# Mutational analysis of a nanobody designed against an AlpA family regulator

The target is a bacterial AlpA family transcriptional regulator.

Target sequence: MARTLHFNQSNPIPGTGFLRLAQIVGDVKQEIPPLLPISKTAWYNGVKSGIYPKPIQLNPRTTVYKVEDIKALIERLSSQQA

Starting nanobody (VHH), numbered sequentially along the chain: QVQLQESGGGLVQAGGSLRLSCAASGRTSSIHIMGWFRQAPGKEREFVAAISLRLGVTKYVDSVKGRFTISRDNSKNTVYLEMNSLKPEDTAVYYCGAVKRPLILPSRESDYDYWGQGTQVTVSS

Here is the predicted structure of the unmutated complex.
């Protein structure tokens, strides 16, 4: 029986909740495709300058971003394209 | 390696509604973005709408905002274009496109890697 792969099957994004940086900018080693095609350095610079959402520190080892903030960012960036 | 098939086109009176479907098959897990373009006779193919398959974020050309809605059903490998309040100027062949690259909702024809064969939408006055 041939198996049909579905959209978003290997890297689902929850409707609410939190994302790690690797889920935003991607990680080749973990086979995580990016949501935003920029480097990790560019992401951090954008957070520092205020154009990207600020992180939430859940504990000393775990930094996350709200899914809603990432959706709003993508929506804003997409509306600025010609 | 990805095949796209549009359906749902037809003839409708101005002010009417149609729902287009685009079913994807093949290596669909590699697709990040799907979108709709249209081409009227004698014109270039123009962007209509796009959707992020992972996030559900959408983008529309200004002329269809408030009238058209793009949506996805990832479990069926399908995207839809719900078209309401149709006008004669919406008459065109509608094409479904897909993007393998992780782009931010691209609107240029050259950004899309795969295309369907198109479905005709005709809006009579």
């Amino acid at each position: 029986m041939a198996r049909t792969l579905h959209f978003n099957q290997s890297n689902p994004i929850p409707g609410t909740g939190f994302l790690r940086l690797a889920q935003i900018v991607g990680d080749v080693k973990q086979e995580i495709p990016p949501l935003l095609p920029i480097s990790k350095t560019a992401w951090y610079n954008g957070v520092k300058s205020g154009i990207y959402p600020k992180p939430i520190q859940l504990n000393p080892r775990t930094t996350v971003y709200k899914v809603e903030d990432i959706k709003a960012l993508i929506e804003r960036l997409s509306s600025q394209q010609a | 390696q990805v095949q796209l098939q549009e359906s749902g086109g037809g003839l409708v009176q101005a002010g009417g509604s149609l729902r287009l479907s685009c079913a994807a098959s093949g290596r669909t897990s590699s697709i990040h973005i799907m979108g709709w373009f249209r081409q009227a006779p004698g014109k270039e193919r123009e962007f209509v709408a796009a959707i992020s398959l992972r996030l559900g974020v959408t983008k529309y050309v200004d002329s269809v905002k408030g009238r058209f809605t793009i949506s996805r059903d990832n479990s069926k490998n399908t995207v839809y274009l719900e078209m309401n309040s149709l006008k004669p100027e919406d008459t065109a062949v509608y094409y479904c496109g897909a993007v393998k690259r992780p782009l931010i909702l691209p609107s240029r024809e050259s950004d899309y890697d795969y295309w369907g064969q198109g479905t005709q939408v005709t809006v009579s006055s």

All structures and effects on binding described here are computed predictions, not measurements.

(1) The first mutant combines R54K and L55E in CDR2 and ranks far lower than the starting design, the initial reference. In that design, binder Arg54 rests against target Asn8, Ile13 and Leu35 and hydrogen-bonds to the backbone of Asn11 and Pro33, while binder Leu55 lies among target Ile13, Leu35, Lys71 and Ile74. The mutant cannot be placed reliably. Lysine may fail to reproduce arginine's hydrogen bonds, and glutamate brings charge to a largely nonpolar site.

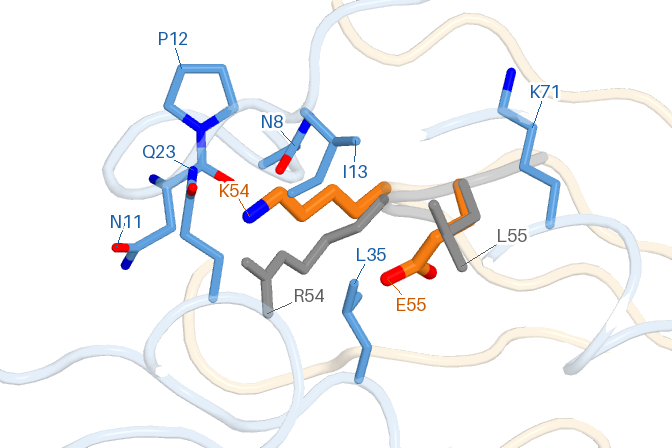
R54K and L55E laid onto the reference pose near target Asn11, Ile13, Leu35 and Lys71, with old side chains gray, new ones orange and target residues blue. Only one of the repeated predictions is pictured each time, with dashes for its possible hydrogen bonds; the description keeps to bonds found in a majority of the models.

(2) With D111S in CDR3, predicted affinity is essentially unchanged. Neither aspartate nor serine makes lasting contact with the target, which suggests that this charge matters little. Elsewhere, binder Ser29 loses touch with target Leu5 at no evident cost. The starting design remains the reference.

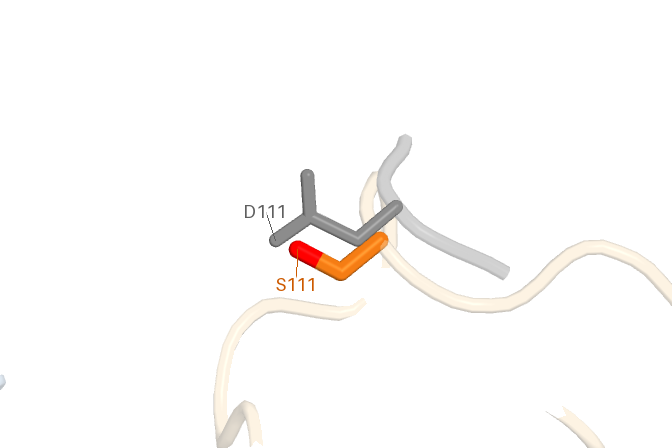
D111S, with no target residue near enough to be drawn.

(3) K100R, also in CDR3, ranks about level with the reference and is not retained. The positive charge is conserved, and neither side chain engages the target steadily. Binder Arg54 switches a hydrogen bond from the backbone of target Asn11 to that of Pro34, and the backbone of binder Ile104 loses its bond to target Gln81, with little net effect.

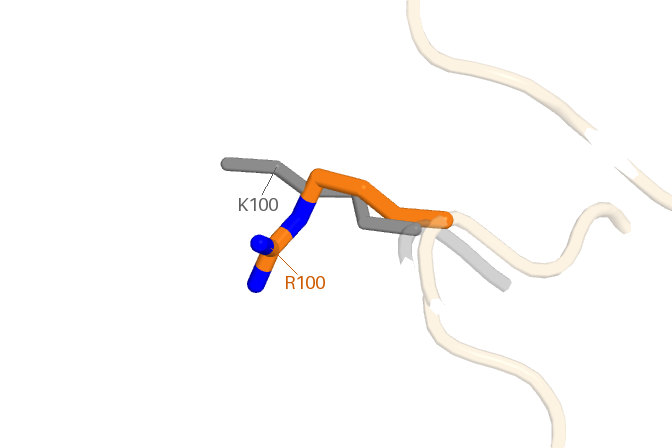
K100R, with no target residue in drawing range.

(4) Pairing L53F with R54Y in CDR2 weakens the modelled interaction. In the reference, binder Leu53 lies against target Phe7, beside the region held by binder Arg54. The mutant has no dependable pose, so its contacts are unknown. Adjacent aromatic rings may fit poorly here, and tyrosine lacks arginine's flexibility and charge, but the two effects cannot be separated.

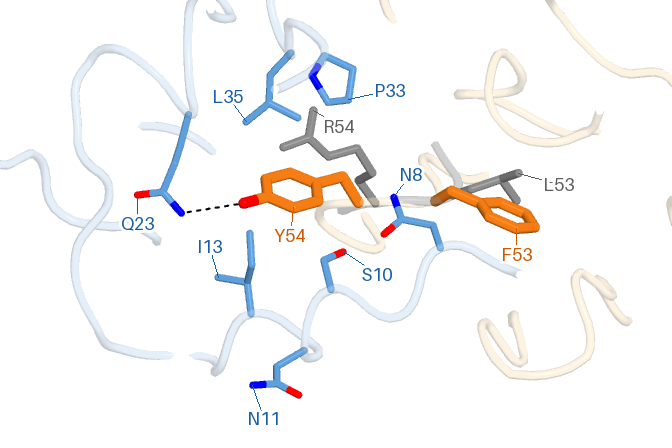
L53F and R54Y with target Asn8, Asn11, Ile13, Pro33 and Leu35.

(5) H32L in CDR1 greatly increases predicted affinity, and this mutant becomes the reference. Leucine meets target Pro33, as histidine did, but an aliphatic side chain is plausibly a better partner for the nonpolar proline ring. Binder Arg54 also adjusts, settling against target Pro33 and exchanging its hydrogen bond to the Asn11 backbone for one to Pro34. That exchange brought no benefit in mutant 3, so it is unlikely to explain the gain alone.

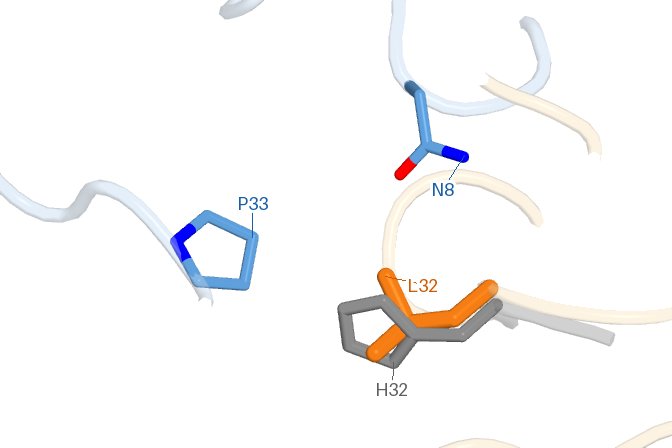
H32L beside target Asn8 and Pro33.

(6) The mutant carrying R54K in CDR2 and I104W in CDR3 ranks far worse than the new reference. Binder Ile104 normally sits against target Pro37 and the helical residues Leu77 and Ser78. No reliable complex emerges for the mutant. Tryptophan may be too large for that site, and lysine may not bridge the backbone of target Pro33 and Pro34 as arginine does.

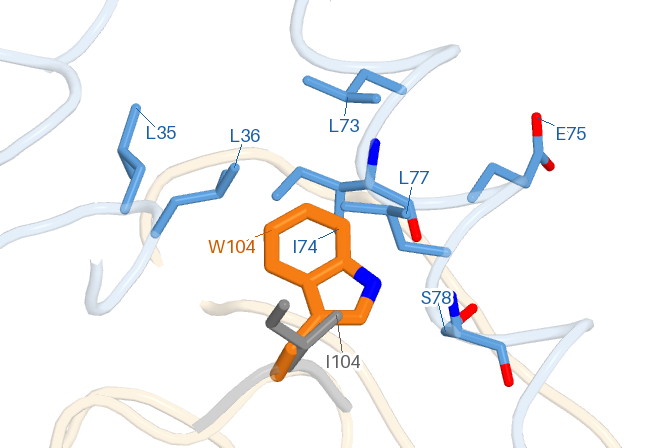
I104W laid onto the reference pose, with target Leu36, Ile74, Leu77 and Ser78.

(7) G26W in CDR1 lowers predicted affinity. Glycine only grazes target Leu5, whereas tryptophan lies against both Leu5 and Phe7, and binder Val79 also reaches that phenylalanine. However, binder Thr28 loses its hydrogen bond to the target Leu5 backbone and its contact with Phe7, and binder Arg54 leaves target Ile13. The large ring appears to displace interactions worth more than those it adds.

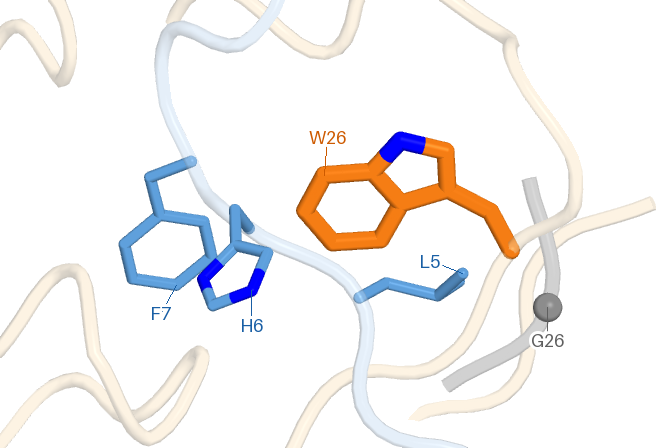
G26W alongside target Leu5, His6 and Phe7.

(8) With L55F alone in CDR2, the modelled interaction gets much weaker. The reference leucine fits between target Ile13 and Leu35, both in loops, and the helical Lys71. With phenylalanine, the binder's placement becomes uncertain. Since both side chains are hydrophobic, the site probably selects for size and shape too, accepting a branched chain more readily than a broad, rigid ring.

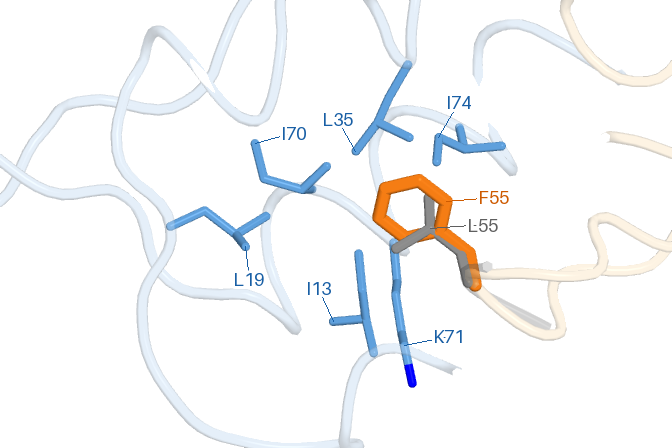
L55F among target Ile13, Leu35, Lys71 and Ile74.

(9) Together, L53I in CDR2 and L105Y in CDR3 rank far lower. Isoleucine preserves the contact with target Phe7. Tyrosine, however, meets target Gln81 instead of Ile74 and Ser78, the helical residues that leucine covered. Binder Lys59 also loses its hydrogen bond to the target Ser78 backbone, while binder Pro102 gains contact with target Pro37. A looser hold on the helix is a plausible cause, although L53I may contribute.

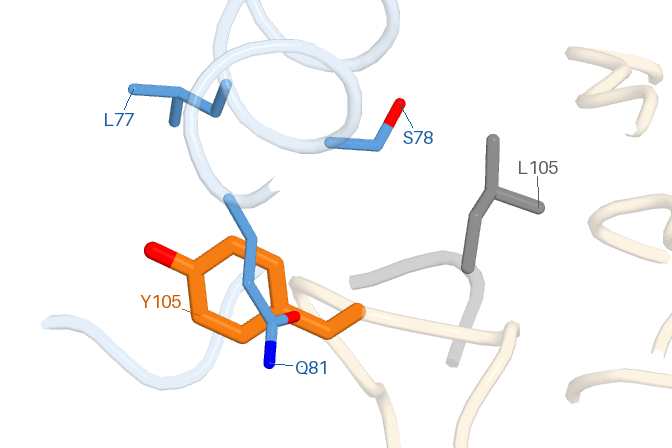
L105Y with target Leu77, Ser78 and Gln81, the reference binder laid onto the mutant pose.

(10) Predicted affinity decreases sharply with R54T and V57D in CDR2. Binder Val57 ordinarily lies along the target helix at Lys71, Ile74 and Glu75, and the mutant yields no trustworthy pose for comparison. Aspartate would put a negative charge near both a hydrophobic side chain and a glutamate, while threonine is probably too short to reach the backbone groups that arginine binds.

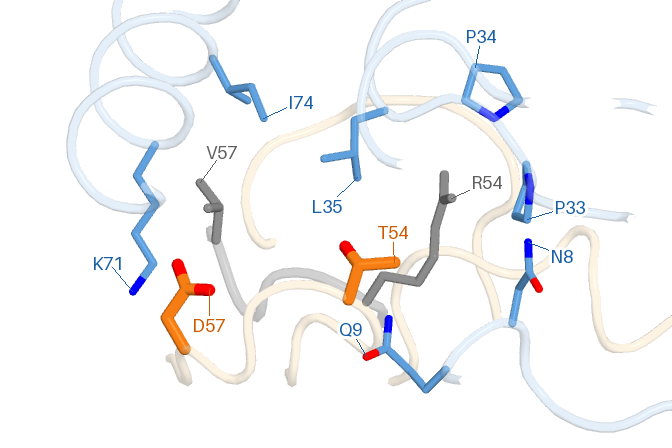
R54T and V57D with target Pro33, Pro34, Leu35, Lys71 and Ile74.

(11) L32F in CDR1, combined with P102V in CDR3, ranks worse. Binder residue 32 still touches target Pro33, and binder residue 102 still touches target Pro34, so the contacts do not explain the decline. A poorer fit of the aromatic ring, or a more flexible CDR3 without its proline, could be responsible.

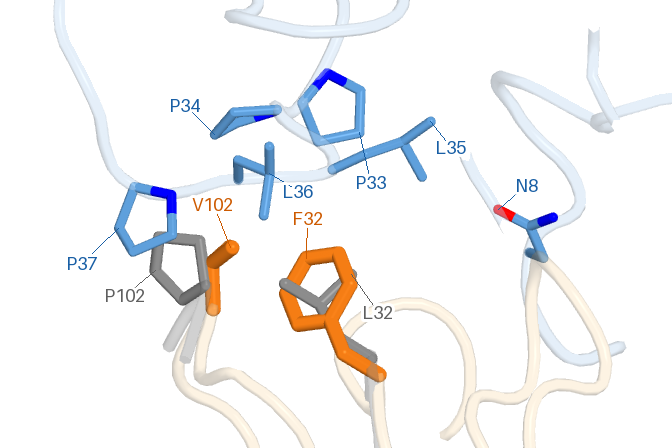
L32F and P102V near target Pro33, Pro34 and Pro37.

(12) K100R, now in the H32L background, leaves the ranking about the same. As in mutant 3, neither lysine nor arginine forms a persistent target contact, so this CDR3 position seems indifferent to which basic residue it holds. The reference keeps Lys100.

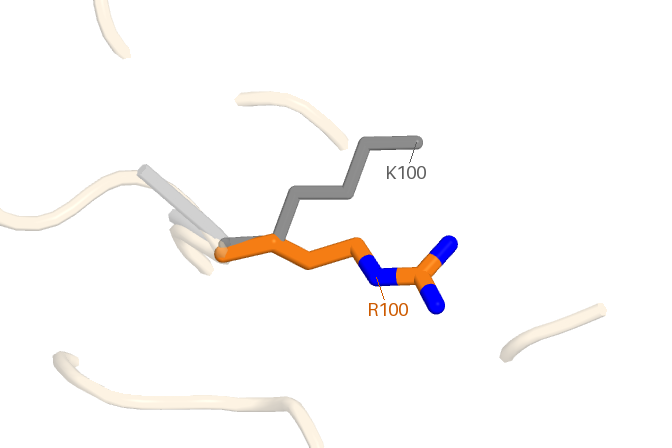
K100R, with no target residue close enough to appear.

(13) Introducing L55G in CDR2 and I104V in CDR3 greatly weakens the modelled interaction. Glycine removes the side chain that lay between target Ile13, Leu35 and Lys71, and valine shortens the one facing target Pro37, Leu77 and Ser78. The binding mode is no longer well defined. Underfilling of these sites is a reasonable explanation, though the share of each mutation is unknown.

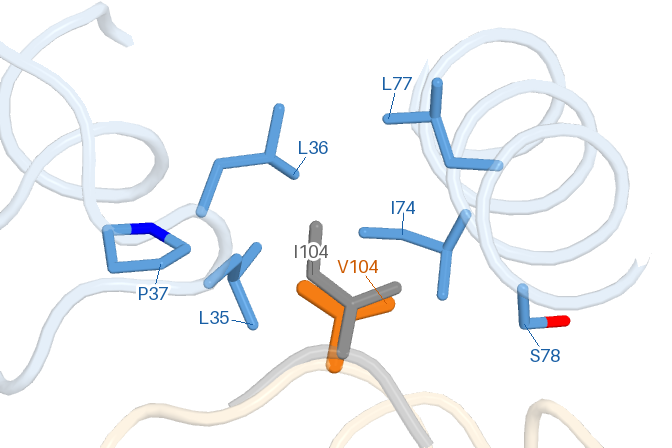
I104V laid onto the reference pose, near target Pro37, Leu77 and Ser78.

(14) The CDR2 pair L53H and R54M ranks much lower. Histidine fails to keep leucine's contact with target Phe7, and methionine retains only target Leu35 from arginine's partners, its side chain being unable to donate hydrogen bonds. The binder shifts: its Ala24 and Thr28 both leave target Phe7, and binder Thr28 loses its bond to the target Leu5 backbone. Changes in CDR2 thus appear able to unsettle contacts made by other segments.

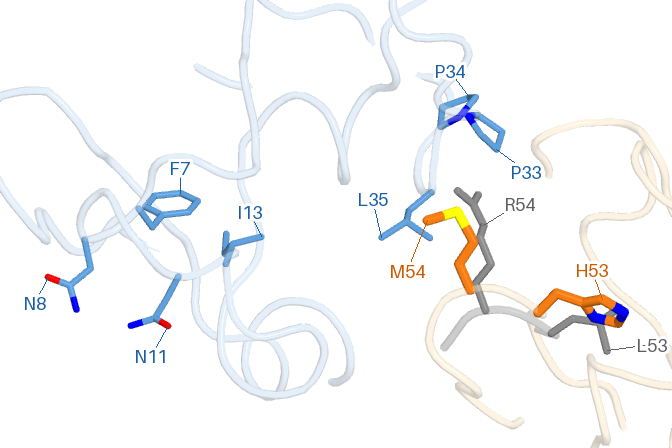
L53H and R54M with target Phe7, Asn8, Pro33, Pro34 and Leu35.

(15) With S52L in CDR2 and D111S in CDR3, predicted affinity increases, and both mutations join H32L in the reference. Binder Ser52 had no stable target contact, whereas leucine lightly brushes target Leu35 and Ile74. The backbone of binder Leu55 also gains a hydrogen bond to target Lys71. Binder residue 111 remains unengaged, and D111S alone was neutral in the starting background, so S52L is the likelier source of the gain, perhaps by extending the nonpolar surface around binder Leu55.

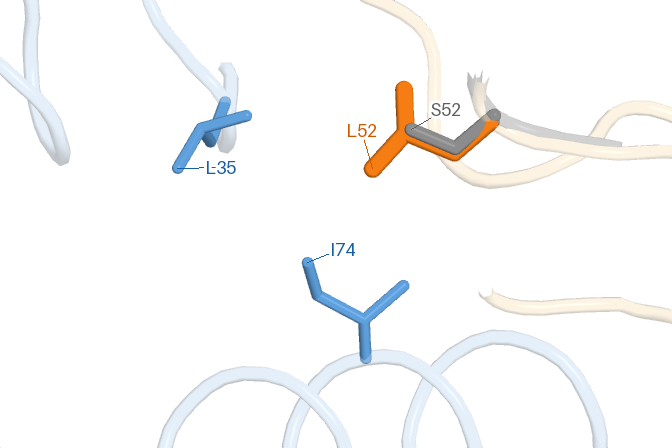
S52L with target Leu35 and Ile74.

(16) P102K in CDR3 ranks far worse than the updated reference. Proline rested against target Pro34, whereas lysine finds no steady partner. Hydrogen bonds are lost between binder Arg54 and the target Pro34 backbone, and between the binder Leu55 backbone and target Lys71. Closer contact of binder Leu52 with target Ile74 does not compensate. Proline probably supplies both a compact nonpolar surface and a useful restraint on the loop.

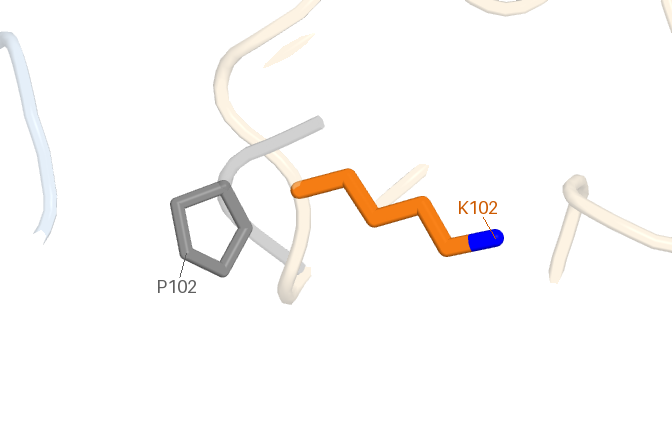
P102K, with the reference binder laid onto the mutant pose and no target residue near enough to be drawn.

(17) L53F on its own in CDR2 decreases predicted affinity. Although phenylalanine could in principle stack with target Phe7, it loses the contact that leucine made. Binder Ala24 and Met34 also part from that ring, and binder Thr28 loses its bond to the target Leu5 backbone. New hydrogen bonds from binder Arg54 to the backbone of target Asn11 and Ile13, and contact between binder Pro102 and target Pro37, apparently cannot offset the disturbance around target Phe7.

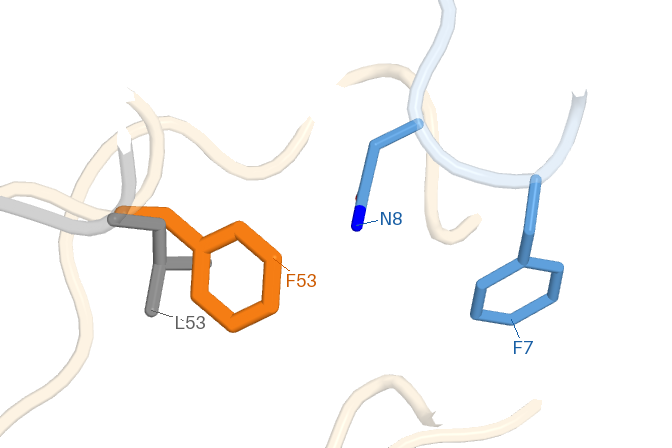
L53F beside target Phe7 and Asn8.

(18) The modelled interaction becomes far weaker with L32R in CDR1 and R54I in CDR2. Binder Arg32 hydrogen-bonds to the backbone of target Pro34 but gives up leucine's contact with Pro33. Binder Ile54 touches target Asn11, Ile13 and Leu35, without the former bonds to the Pro33 and Pro34 backbone. An arginine supplied from CDR1 therefore does not seem to replace the combination of Leu32 and Arg54 in the binder.

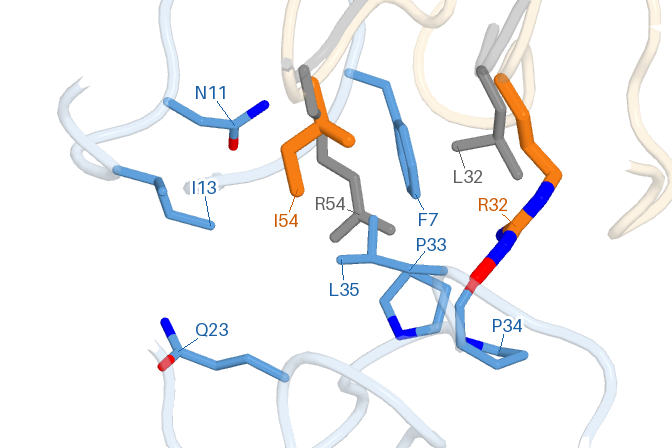
L32R and R54I with target Asn11, Ile13, Pro33, Pro34 and Leu35.

(19) Combining R54I in CDR2 with L105H in CDR3 gives a mutant that ranks far lower. Its position on the target is too uncertain to assign contacts. Isoleucine cannot form arginine's side-chain hydrogen bonds, and histidine is more polar than the leucine that covered target Ile74 and Ser78. Either change, or both, could account for the result.

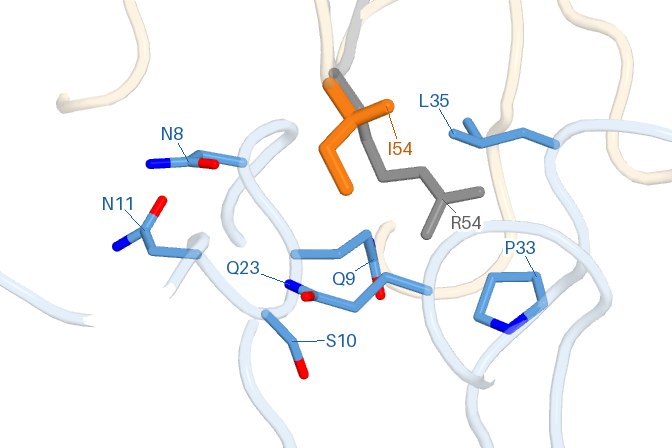
R54I with target Asn8, Asn11, Pro33 and Leu35.

The best design overall is mutant 15, which carries H32L, S52L and D111S. It ranks far higher than the starting nanobody, and its interface is predicted with moderate confidence.

Final sequence: QVQLQESGGGLVQAGGSLRLSCAASGRTSSILIMGWFRQAPGKEREFVAAILLRLGVTKYVDSVKGRFTISRDNSKNTVYLEMNSLKPEDTAVYYCGAVKRPLILPSRESSYDYWGQGTQVTVSS

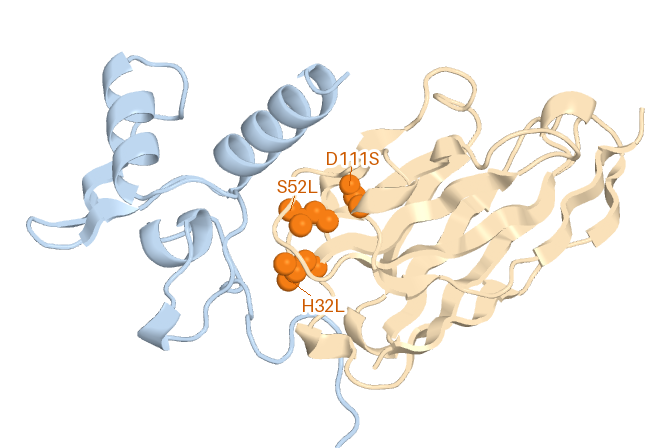
The final complex, with the target pale blue, the binder pale orange and side chains that differ from the start shown as orange spheres.

The predictions favor a binder that engages three parts of this target. First, target Phe7 is surrounded by binder Ala24, Thr28, Ile31, Met34, Leu53, Asn74 and Asn77, with Thr28 and Asn77 also hydrogen-bonding to the nearby target backbone. Leucine is the preferred residue among those tried at binder position 53, and added aromatic bulk at 26 or 53 is disfavored.

Second, the target loop from Pro33 to Leu35 is best matched by compact nonpolar residues, binder Leu32 and Pro102, together with Arg54 as a donor to its backbone. Every mutant lacking that arginine ranks lower, although each also carries a second mutation.

Third, the target helix from Lys71 to Ser78 and the adjoining loops favor aliphatic side chains at binder positions 55, 57, 104, 105 and probably 52, with binder Lys59 bonding to the target Ser78 backbone. Of these positions, only 55 is tested alone.

Overall, the predictions favor medium-sized aliphatic residues that preserve the existing hydrogen bonds. They argue against placing aromatic rings or charges at these nonpolar positions, or shortening their side chains, while the mutations tried at the unengaged binder positions 100 and 111 make little difference on their own.